The target is the sulfur carrier protein ThiS from Moorella.

Target sequence: MKVLLNGREEDVPTSVTIEQLLNSKKITPGAVIVVVNSEVVKRELWPDFVIKEQDQVEVIRIVGGG

Starting antibody Fv, numbered sequentially along each chain: VH: QVQLQESGGGLVQPRGSLKLSCAASGFTFSDYHMNWVRQAPGKGLEWVARILNEDSDYATYYADSVRDRFTISRDDSQSMLYLQMNNLKTEDTGIYYCVRFDEPFGAAYWGQGTTLTVSS VL: DIQLTQSPSSLAVSAGEKVTMNCKSSQNLLEKRYGKQLLAWYRQKPGQSPKLLIYWASDRASGVPDRFTGSGSGTDFTLTISSVQAEDLAVYYCKQDYDLTTFGGGTKLEIK

The predicted pose of the binder on its target:
């Protein structure tokens, strides 16, 4: 299936979770925020959050504590 | 278990120098930004400096009160955070905390603090 | 440089009472990239290191009791303790991360 990851189209497995997506792209979870369709998804939800076809996913690196 | 342990505090004369250390364990140190926060006796908290993680090229940031006098650094191979403090002033006196802010994940981790006293 | 002004500087209340304390920022703290107010609340009990209570203005940190509530947006933020307990004796600090990091001056809470 196709998703947008930081503005680029990506082919990803069906039923992929946020955690699996980050692992497949070798994105370290420290100091990042994940936004799906303009909504923040907290880290505790990443293992069980299933990404859908054409979801817009933003991975944002933070500089401060929040 | 995330643990942060500061060391290297002591008594120093004005214009002296001292290097603080913080030993980290229980997490992948290179993944996280690290901070120093201080507290003068009977006063509030003051953020001092931050060094970003490896993925952010170890960028450094300082409070105006310490810029050009203090240098934050890290050794990821030993999971160590450092604060080199030069040209110390009496107003630098306080407890210095090593801190990993992890607020988007509901957490923050503080060491026990190490005490610096700058006195004539 | 973002300044945080906390009020009151101190207060004393009886156990079971509701407490409200305020934090005012010199600048708007909304991070538009992910729609969060970059304002946190910390509690420091006597002789202890600070502990995170609230982040993103209103989200409780892990293990924080629901009697602690954060609210507000933009420049005006509030920490409320709905029924104060004896162990709530502490100094409470707000912290911003919008531009560098700064703490407020603190609000000291005493329990009669």
């Amino acid at each position: 299936m196709k998703v947008l990851l930081n503005g680029r189209e990506e082919d990803v497995p069906t039923s992929v979770t946020i955690e699996q997506l980050l692992n497949s792209k070798k994105i370290t979870p420290g100091a990042v925020i994940v936004v799906v369709n303009s909504e923040v998804v907290k880290r505790e939800l990443w293992p069980d959050f299933v990404i859908k076809e054409q979801d817009q996913v933003e991975v944002i690196r933070i500089v401060g504590g929040g | 278990q995330v643990q942060l342990q500061e060391s290297g505090g002591g008594l120093v004369q004005p214009r002296g120098s001292l290097k603080l250390s913080c030993a980290a364990s229980g997490f992948t140190f290179s993944d996280y930004h690290m901070n120093w926060v201080r507290q003068a006796p009977g006063k509030g908290l003051e953020w001092v400096a931050r060094i970003l993680n490896e993925d952010s090229d170890y960028a450094t940031y300082y409070a105006d009160s310490v810029r050009d006098r203090f240098t934050i650094s890290r050794d990821d191979s030993q999971s160590m955070l450092y604060l080199q403090m030069n040209n110390l002033k009496t107003e630098d006196t306080g407890i210095y905390y090593c801190v990993r802010f992890d607020e988007p994940f509901g957490a923050a981790y503080w060491g026990q603090g190490t005490t610096l006293t700058v006195s004539s | 440089d973002i300044q945080l002004t906390q009020s009151p500087s101190s207060l004393a209340v009886s156990a079971g009472e509701k407490v409200t304390m305020n934090c005012k920022s010199s600048q708007n703290l909304l991070e538009k990239r992910y729609g969060k107010q970059l304002l946190a609340w910390y509690r420091q009990k006597p002789g202890q290191s600070p502990k995170l209570l609230i982040y993103w203005a209103s989200d409780r940190a892990s293990g924080v009791p629901d009697r602690f509530t954060g609210s507000g947006s933009g420049t005006d933020f509030t920490l409320t303790i709905s029924s104060v307990q004896a162990e709530d004796l502490a100094v409470y600090y707000c912290k911003q991360d919008y531009d560098l990091t700064t703490f407020g001056g603190g609000t000291k809470l005493e329990i009669k």

All structures and binding effects here are computed estimates that experiments would have to confirm.

Light-chain Trp56, in CDR-L2, rests against the target's Ile33 and Val40 and hydrogen-bonds to its Gly66 backbone. Is mutating tryptophan 56 to asparagine deleterious to binding?

Prediction: Yes, severely, and no reliable complex emerges. Asparagine can donate a hydrogen bond but is probably too small and polar to replace the ring. The starting antibody remains the working design.

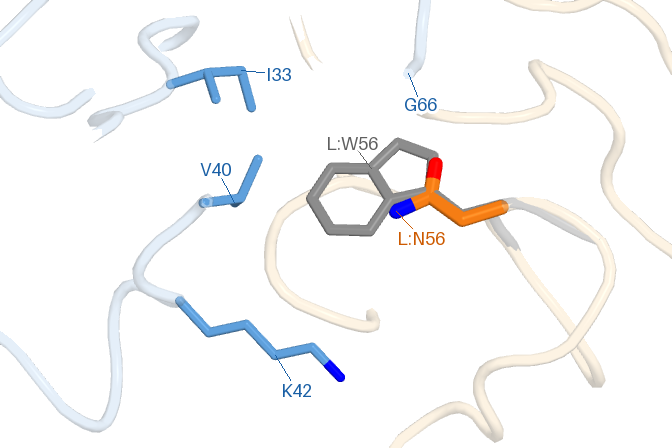
Light-chain tryptophan 56 (gray) to asparagine (orange), overlaid on the earlier pose, with target Ile33, Val40 and Gly66 in blue. Dashes in these pictures mark polar contacts in a single prediction; some don't hold up in repeat predictions, and the text doesn't count them.

Heavy-chain Arg50 touches the target's Val63 and hydrogen-bonds to its backbone, while light-chain Asp59 forms a salt bridge with target Lys42. Is a colleague right that arginine 50 to histidine, with aspartate 59 to glutamate, weakens binding?

Prediction: No, binding is comparable. His50 loses the hydrogen bond but still touches Val63, and Glu59 preserves the salt bridge, which may suffice. Neither is kept.

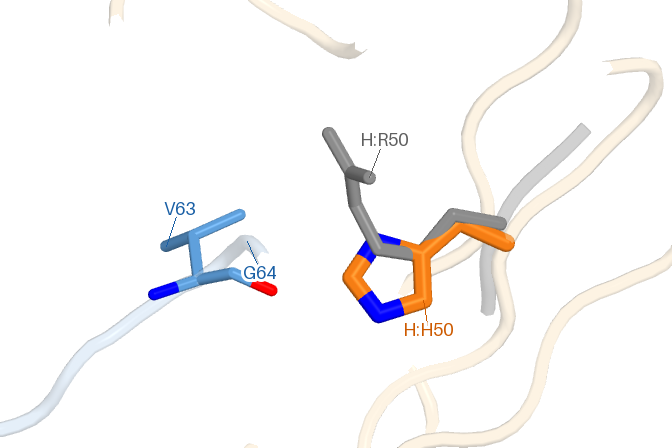
Heavy-chain arginine 50 to histidine, beside target Val63 and Gly64.

Heavy-chain Phe105, in CDR-H3, lies against the target's Arg43 and Trp46, and light-chain Arg33 against its Ile60. What is the net effect of phenylalanine 105 to glutamate plus arginine 33 to lysine?

Prediction: A large loss of binding, with no dependable pose. Burying a carboxylate where a ring sat may be costly, though the lysine could also be responsible.

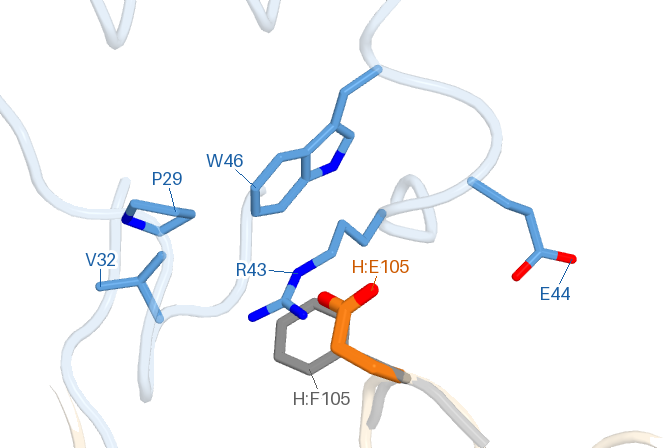
Heavy-chain phenylalanine 105 to glutamate, overlaid on the earlier pose near target Arg43 and Trp46.

True or false: mutating heavy-chain phenylalanine 105 to valine, at that same contact with target Arg43 and Trp46, strengthens binding.

Prediction: True, binding improves, and Val105 joins the working design. It touches Arg43 but no longer Trp46. A compact nonpolar group may fit more easily, though the contacts alone don't explain the gain.

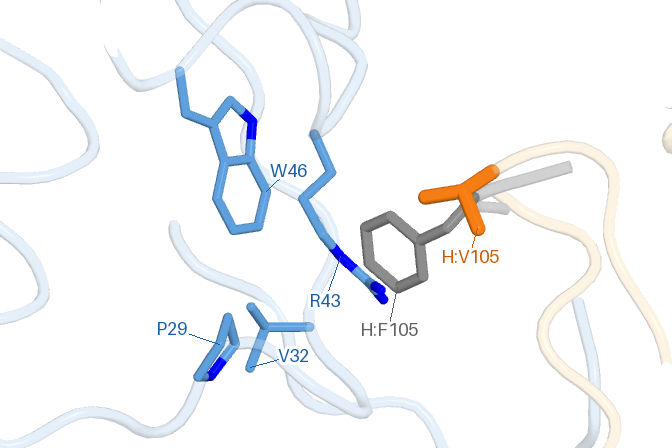
Heavy-chain phenylalanine 105 to valine, near target Arg43 and Trp46.

Heavy-chain Asp55 hydrogen-bonds to the target's Thr28 and pairs with its Arg61, while heavy-chain Pro104 meets its Ile33 and Gly66. Does aspartate 55 to glutamate, with proline 104 to threonine, compromise recognition?

Prediction: Yes, badly, leaving no credible pose. The longer acid might misalign the hydrogen bonds, or threonine might suit the CDR-H3 loop poorly.

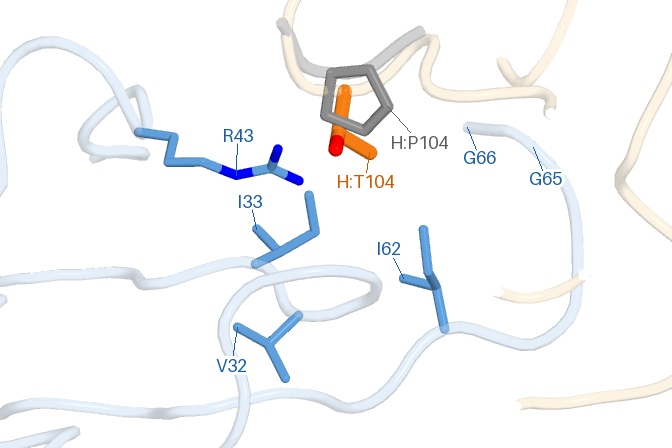
Heavy-chain proline 104 to threonine, overlaid on the earlier pose near target Ile33 and Gly66.

Heavy-chain His33 touches the target's Ala31 and Val63 and hydrogen-bonds to its Ile62 backbone. Is histidine 33 to asparagine deleterious when heavy-chain aspartate 55, the partner of target Thr28 and Arg61, also becomes tyrosine?

Prediction: No, the pair is about neutral and is set aside. Asn33 retains only the hydrogen bond. Tyr55 lies against target Ile27, Val32 and Arg61, with a backbone hydrogen bond to the last. These gains may offset the losses, which include heavy-chain Glu103's hold on target Gly65.

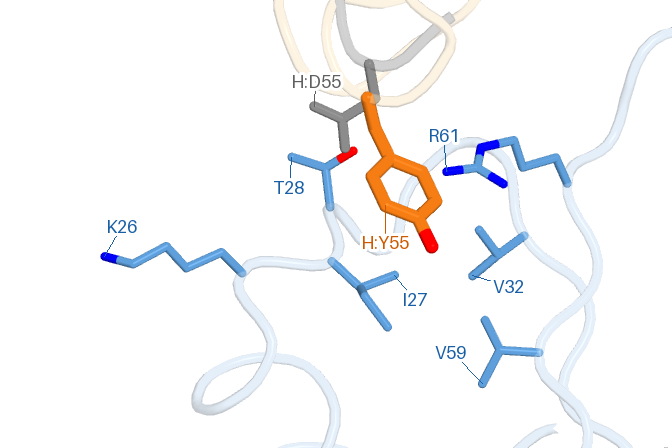
Heavy-chain aspartate 55 to tyrosine, among target Ile27, Thr28, Val32 and Arg61.

Heavy-chain Phe101 touches the target's Gly65, and heavy-chain Asp102 forms a salt bridge with its Arg43. Would phenylalanine 101 to tyrosine plus aspartate 102 to glutamine bind more poorly, as a colleague suspects?

Prediction: Yes, far more poorly, with no trustworthy pose. Removing the acid may leave Arg43 facing heavy-chain Arg100 with less to counter their repulsion. The added hydroxyl could also interfere.

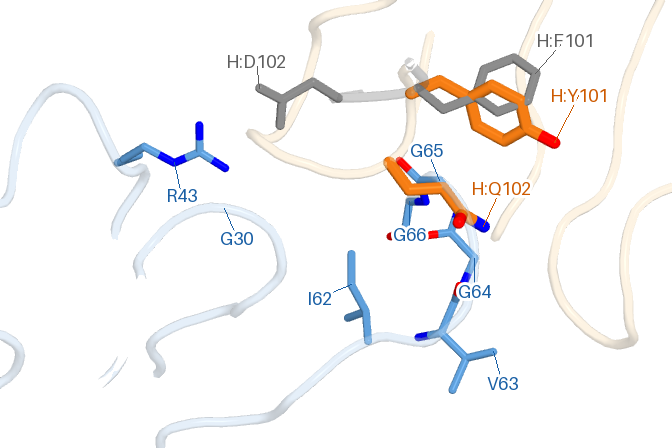
Heavy-chain phenylalanine 101 to tyrosine and aspartate 102 to glutamine, overlaid on the earlier pose near target Arg43 and Gly65.

Heavy-chain Leu52, in CDR-H2, sits against the target's Val63, and light-chain Leu38 grazes its Gly66. What is the net effect of leucine 52 to isoleucine with leucine 38 to phenylalanine?

Prediction: A steep loss of binding, and the pose is uncertain. Both replacements are hydrophobic, so shape is the likely problem, whether the shifted branch or the bulkier ring.

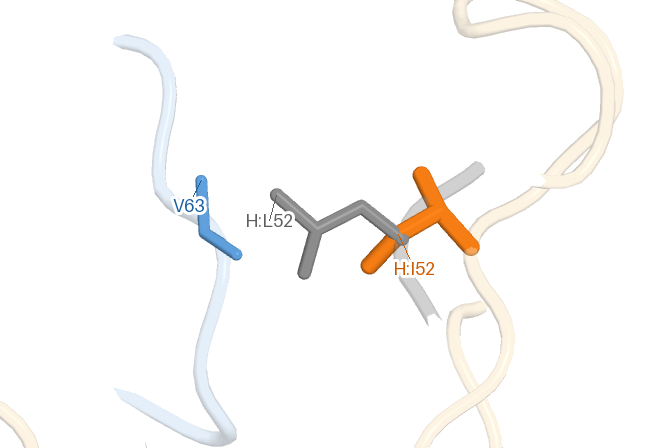
Heavy-chain leucine 52 to isoleucine, beside target Val63.

Heavy-chain Tyr32 touches the target's Gly30. Light-chain Tyr34 covers its Ile33, Ile60 and Ile62 and hydrogen-bonds to its Gly66 backbone. True or false: tyrosine 32 to aspartate plus tyrosine 34 to methionine strengthens binding.

Prediction: False; binding gets much weaker, and no convincing complex forms. Methionine lacks both the flat face and the hydroxyl, which may matter over these isoleucines, but the aspartate could contribute too.

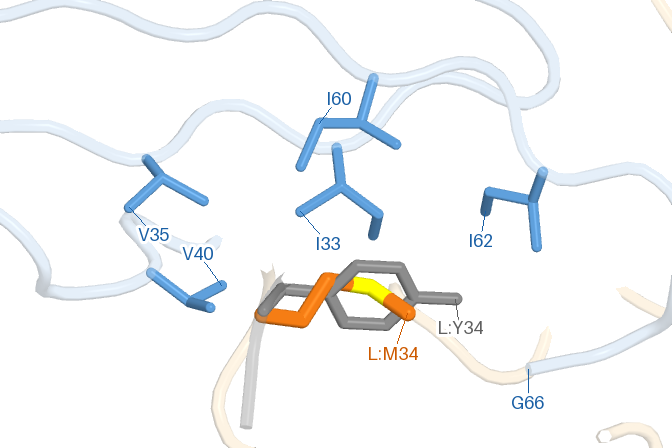
Light-chain tyrosine 34 to methionine, near target Ile33, Ile60, Ile62 and Gly66.

The target's Lys42 is held by a hydrogen bond from light-chain Tyr55 and a salt bridge from light-chain Asp59. Does tyrosine 55 to phenylalanine, with aspartate 59 to tyrosine, compromise recognition?

Prediction: Yes, greatly, and the model finds no firm pose. The lysine loses both the hydroxyl and the acid it used, a plausible cause given that glutamate was tolerated at 59.

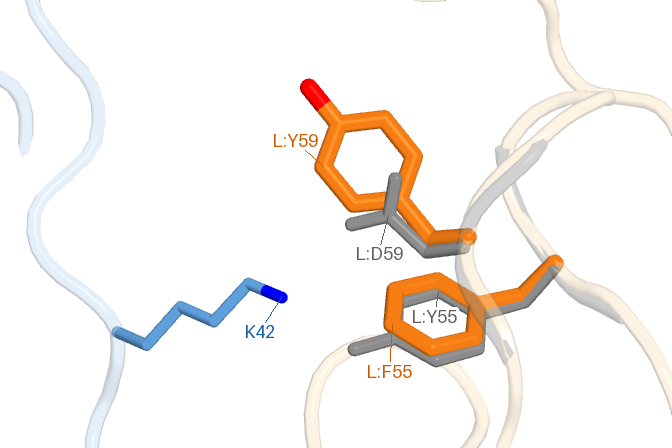
Light-chain tyrosine 55 to phenylalanine and aspartate 59 to tyrosine, overlaid on the earlier pose beside target Lys42.

Heavy-chain Ser56 makes no lasting target contact, while heavy-chain Pro104 meets the target's Ile33 and Gly66. Is serine 56 to aspartate, with proline 104 to histidine, deleterious?

Prediction: No, it is advantageous, and both enter the working design. Asp56 forms a salt bridge with target Arg61. His104 keeps proline's contacts, adds target Ile62, and hydrogen-bonds to the target's Gly65 backbone through both main chain and side chain. Either mutation could drive the gain, which comes despite light-chain Tyr34 losing its hydrogen bond.

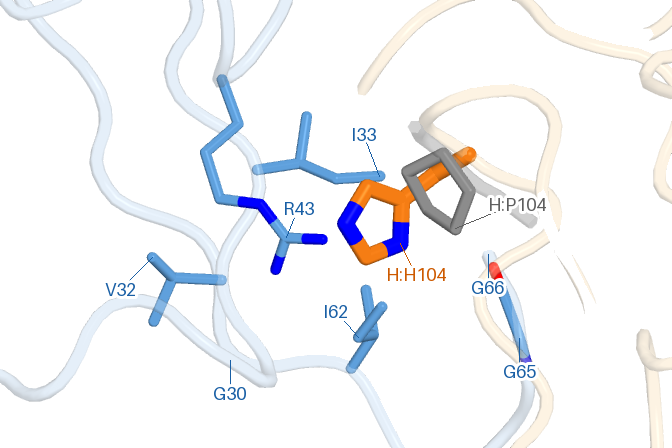
Heavy-chain proline 104 to histidine, among target Ile33, Ile62, Gly65 and Gly66.

Light-chain Arg33, in CDR-L1, leans on the target's Ile60. Is a colleague right to expect poorer binding from arginine 33 to glutamine?

Prediction: Yes, binding weakens. Gln33 still touches Ile60 and light-chain Tyr34 regains its hydrogen bond, but other contacts go, including heavy-chain Asp102's salt bridge with target Arg43. That suggests a subtle shift across the interface.

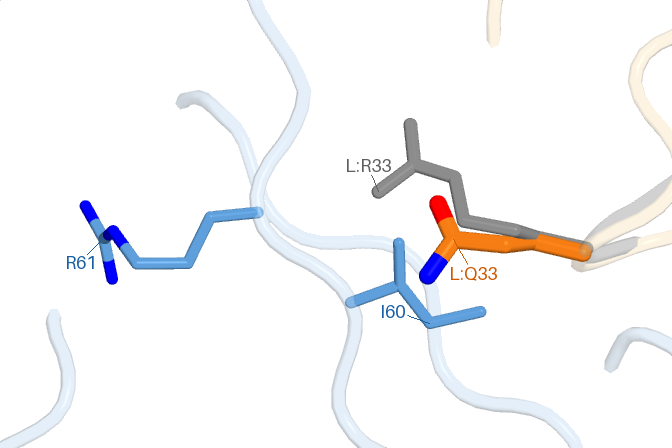
Light-chain arginine 33 to glutamine, near target Ile60 and Arg61.

What is the net effect of mutating heavy-chain leucine 52, which rests on the target's Val63, to glycine?

Prediction: A large loss of binding. Gly52 makes no stable contact, and heavy-chain Asp56 loses its salt bridge with target Arg61. Leucine probably both covers Val63 and steadies the loop.

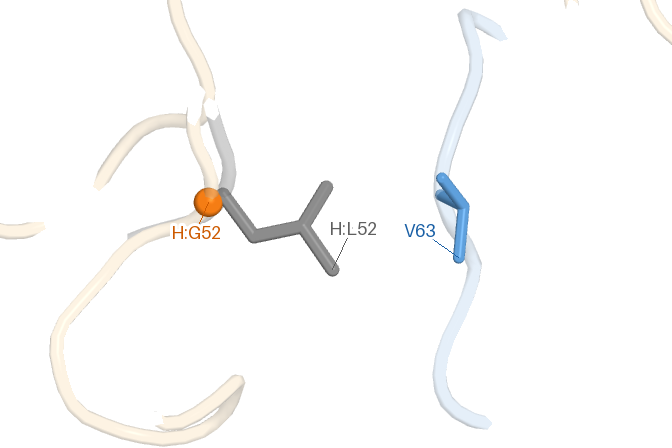
Heavy-chain leucine 52 to glycine, beside target Val63.

Heavy-chain His33 contacts the target's Ala31, Val63 and Ile62 backbone, and light-chain Arg33 its Ile60. True or false: histidine 33 to leucine plus arginine 33 to proline strengthens binding.

Prediction: False; binding falls sharply, with no reliable pose. Leucine cannot make the hydrogen bond that histidine and asparagine share, and proline may distort CDR-L1.

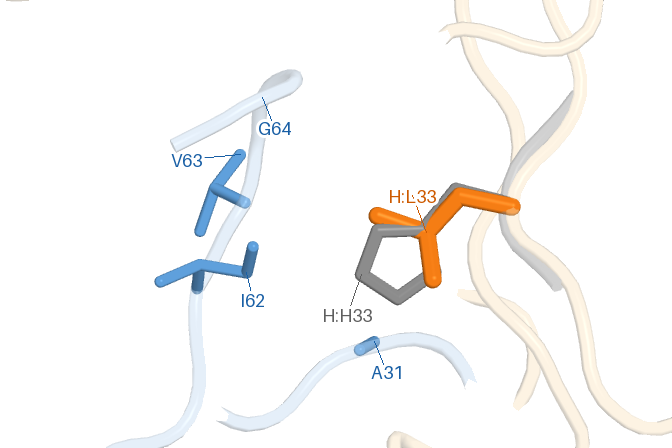
Heavy-chain histidine 33 to leucine, overlaid on the earlier pose near target Ala31, Ile62 and Val63.

Heavy-chain Asp31, in CDR-H1, touches the target's Thr28, while light-chain Tyr98 has no persistent target contact. Does aspartate 31 to glutamate, with tyrosine 98 to isoleucine, compromise recognition?

Prediction: No, recognition improves, and the working design takes both. Glu31 also reaches target Pro29, and light-chain Arg33 gains a hydrogen bond to the target's Arg61 backbone. The longer acid may help, though Ile98, still without steady contact, could act indirectly.

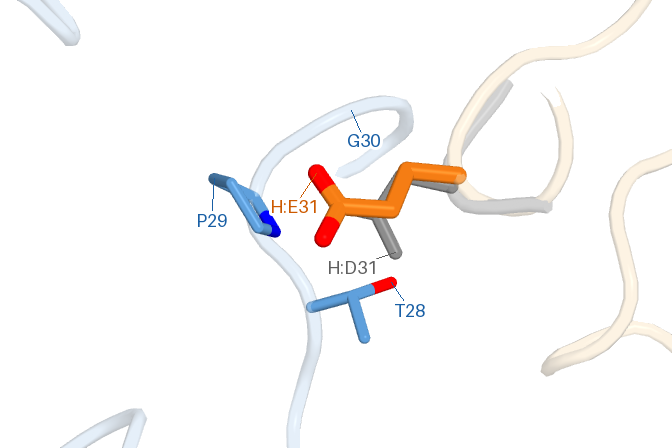
Heavy-chain aspartate 31 to glutamate, near target Thr28 and Pro29.

Heavy-chain His104 touches the target's Ile33, Ile62 and Gly66 and hydrogen-bonds to its Gly65. Is histidine 104 to phenylalanine deleterious?

Prediction: Yes, binding drops. Phe104 keeps the packing and the main-chain hydrogen bond, and even reaches target Arg43. It lacks the side-chain bond to Gly65, which apparently matters more than extra surface.

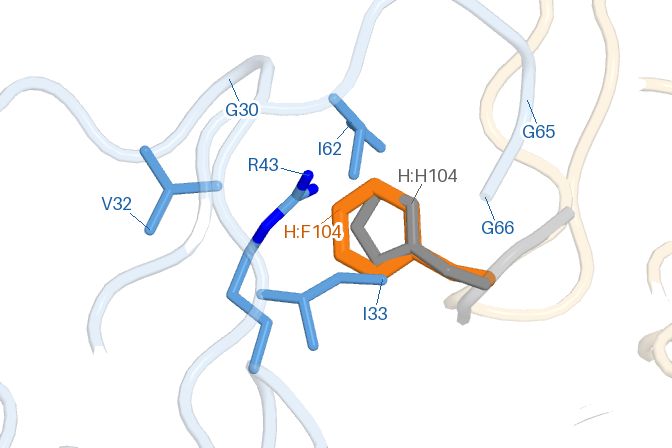
Heavy-chain histidine 104 to phenylalanine, near target Ile33, Arg43, Ile62 and Gly65.

Heavy-chain Glu31 spans the target's Thr28 and Pro29, and heavy-chain His104 grips its Gly65. Would reverting glutamate 31 to aspartate and histidine 104 to proline weaken binding, as a colleague thinks?

Prediction: Yes, this mutant binds less well. Asp31 loses Pro29, and Pro104 loses target Ile62 and the Gly65 hydrogen bonds, having no NH to donate. A few contacts return elsewhere, seemingly without compensating.

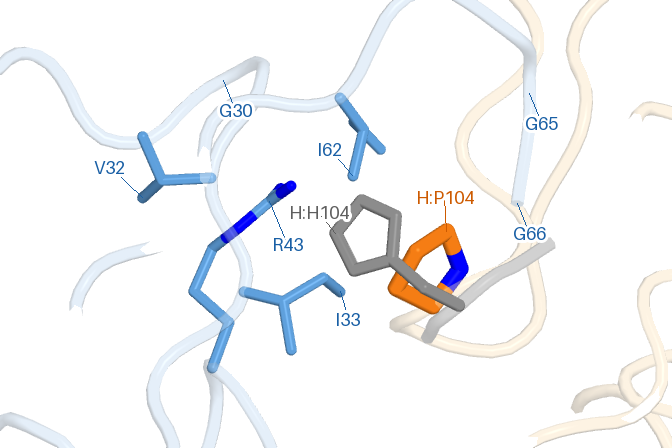
Heavy-chain histidine 104 to proline, near target Ile33, Ile62 and Gly65.

Heavy-chain Phe101 now only brushes the target's Gly65, while heavy-chain Glu103 lies against it, hydrogen-bonded backbone to backbone. What is the net effect of phenylalanine 101 to leucine plus glutamate 103 to lysine?

Prediction: A major loss of binding, with no dependable pose. Lysine could make the same backbone bond, so the cause may be added positive charge near target Arg43, or a loop reshaped without its ring.

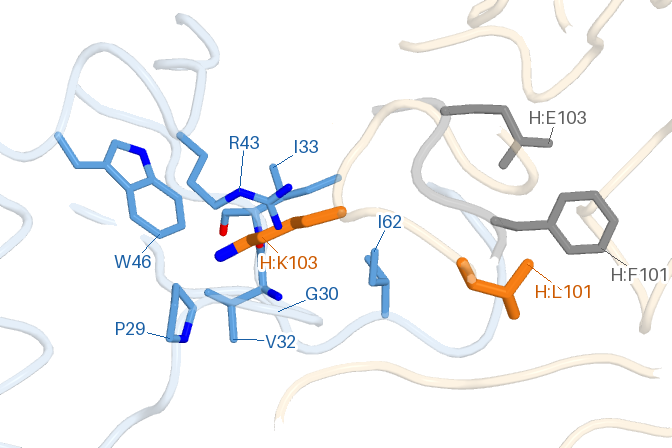
Heavy-chain phenylalanine 101 to leucine and glutamate 103 to lysine, overlaid on the earlier pose near target Ile33, Arg43 and Ile62.

The best design carries heavy-chain Glu31, Asp56, His104 and Val105 with light-chain Ile98. It is predicted to bind far better than the starting antibody, through a confidently modelled interface.

Final sequence: VH: QVQLQESGGGLVQPRGSLKLSCAASGFTFSEYHMNWVRQAPGKGLEWVARILNEDDDYATYYADSVRDRFTISRDDSQSMLYLQMNNLKTEDTGIYYCVRFDEHVGAAYWGQGTTLTVSS VL: DIQLTQSPSSLAVSAGEKVTMNCKSSQNLLEKRYGKQLLAWYRQKPGQSPKLLIYWASDRASGVPDRFTGSGSGTDFTLTISSVQAEDLAVYYCKQDIDLTTFGGGTKLEIK

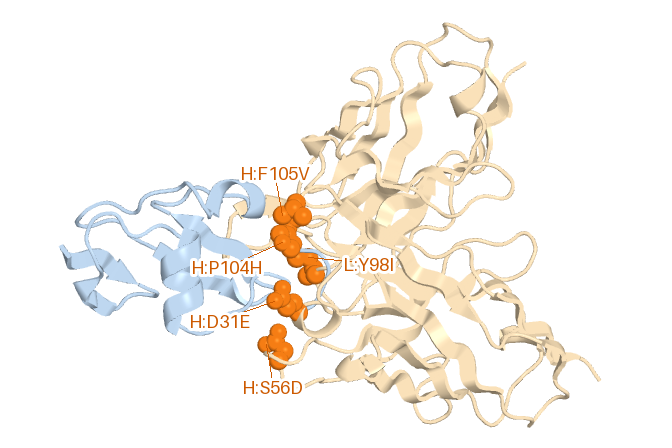
The final complex, with the target pale blue, the antibody pale orange and the mutated side chains as orange spheres.

The predictions favor a binder that hydrogen-bonds to the backbone of the target's tail, from Ile62 to Gly66, using polar side chains such as histidine at heavy-chain 33 and 104. They favor covering the hydrophobic residues nearby: light-chain Tyr34 over the target's isoleucines, light-chain Trp56 on its Val40, and heavy-chain Leu52 on its Val63.

The favored design also gives the target's basic residues acidic partners: light-chain 59 for Lys42, heavy-chain 102 for Arg43 and heavy-chain 56 for Arg61. Valine is preferred to phenylalanine at heavy-chain 105, and arginine to glutamine at light-chain 33.

The clearest things to avoid are shrinking light-chain Trp56 or heavy-chain Leu52 and trading heavy-chain His104 for a nonpolar ring. Stripping the partners of target Lys42 or making CDR-H3 more positive also looks unfavorable, though that evidence comes only from paired mutations.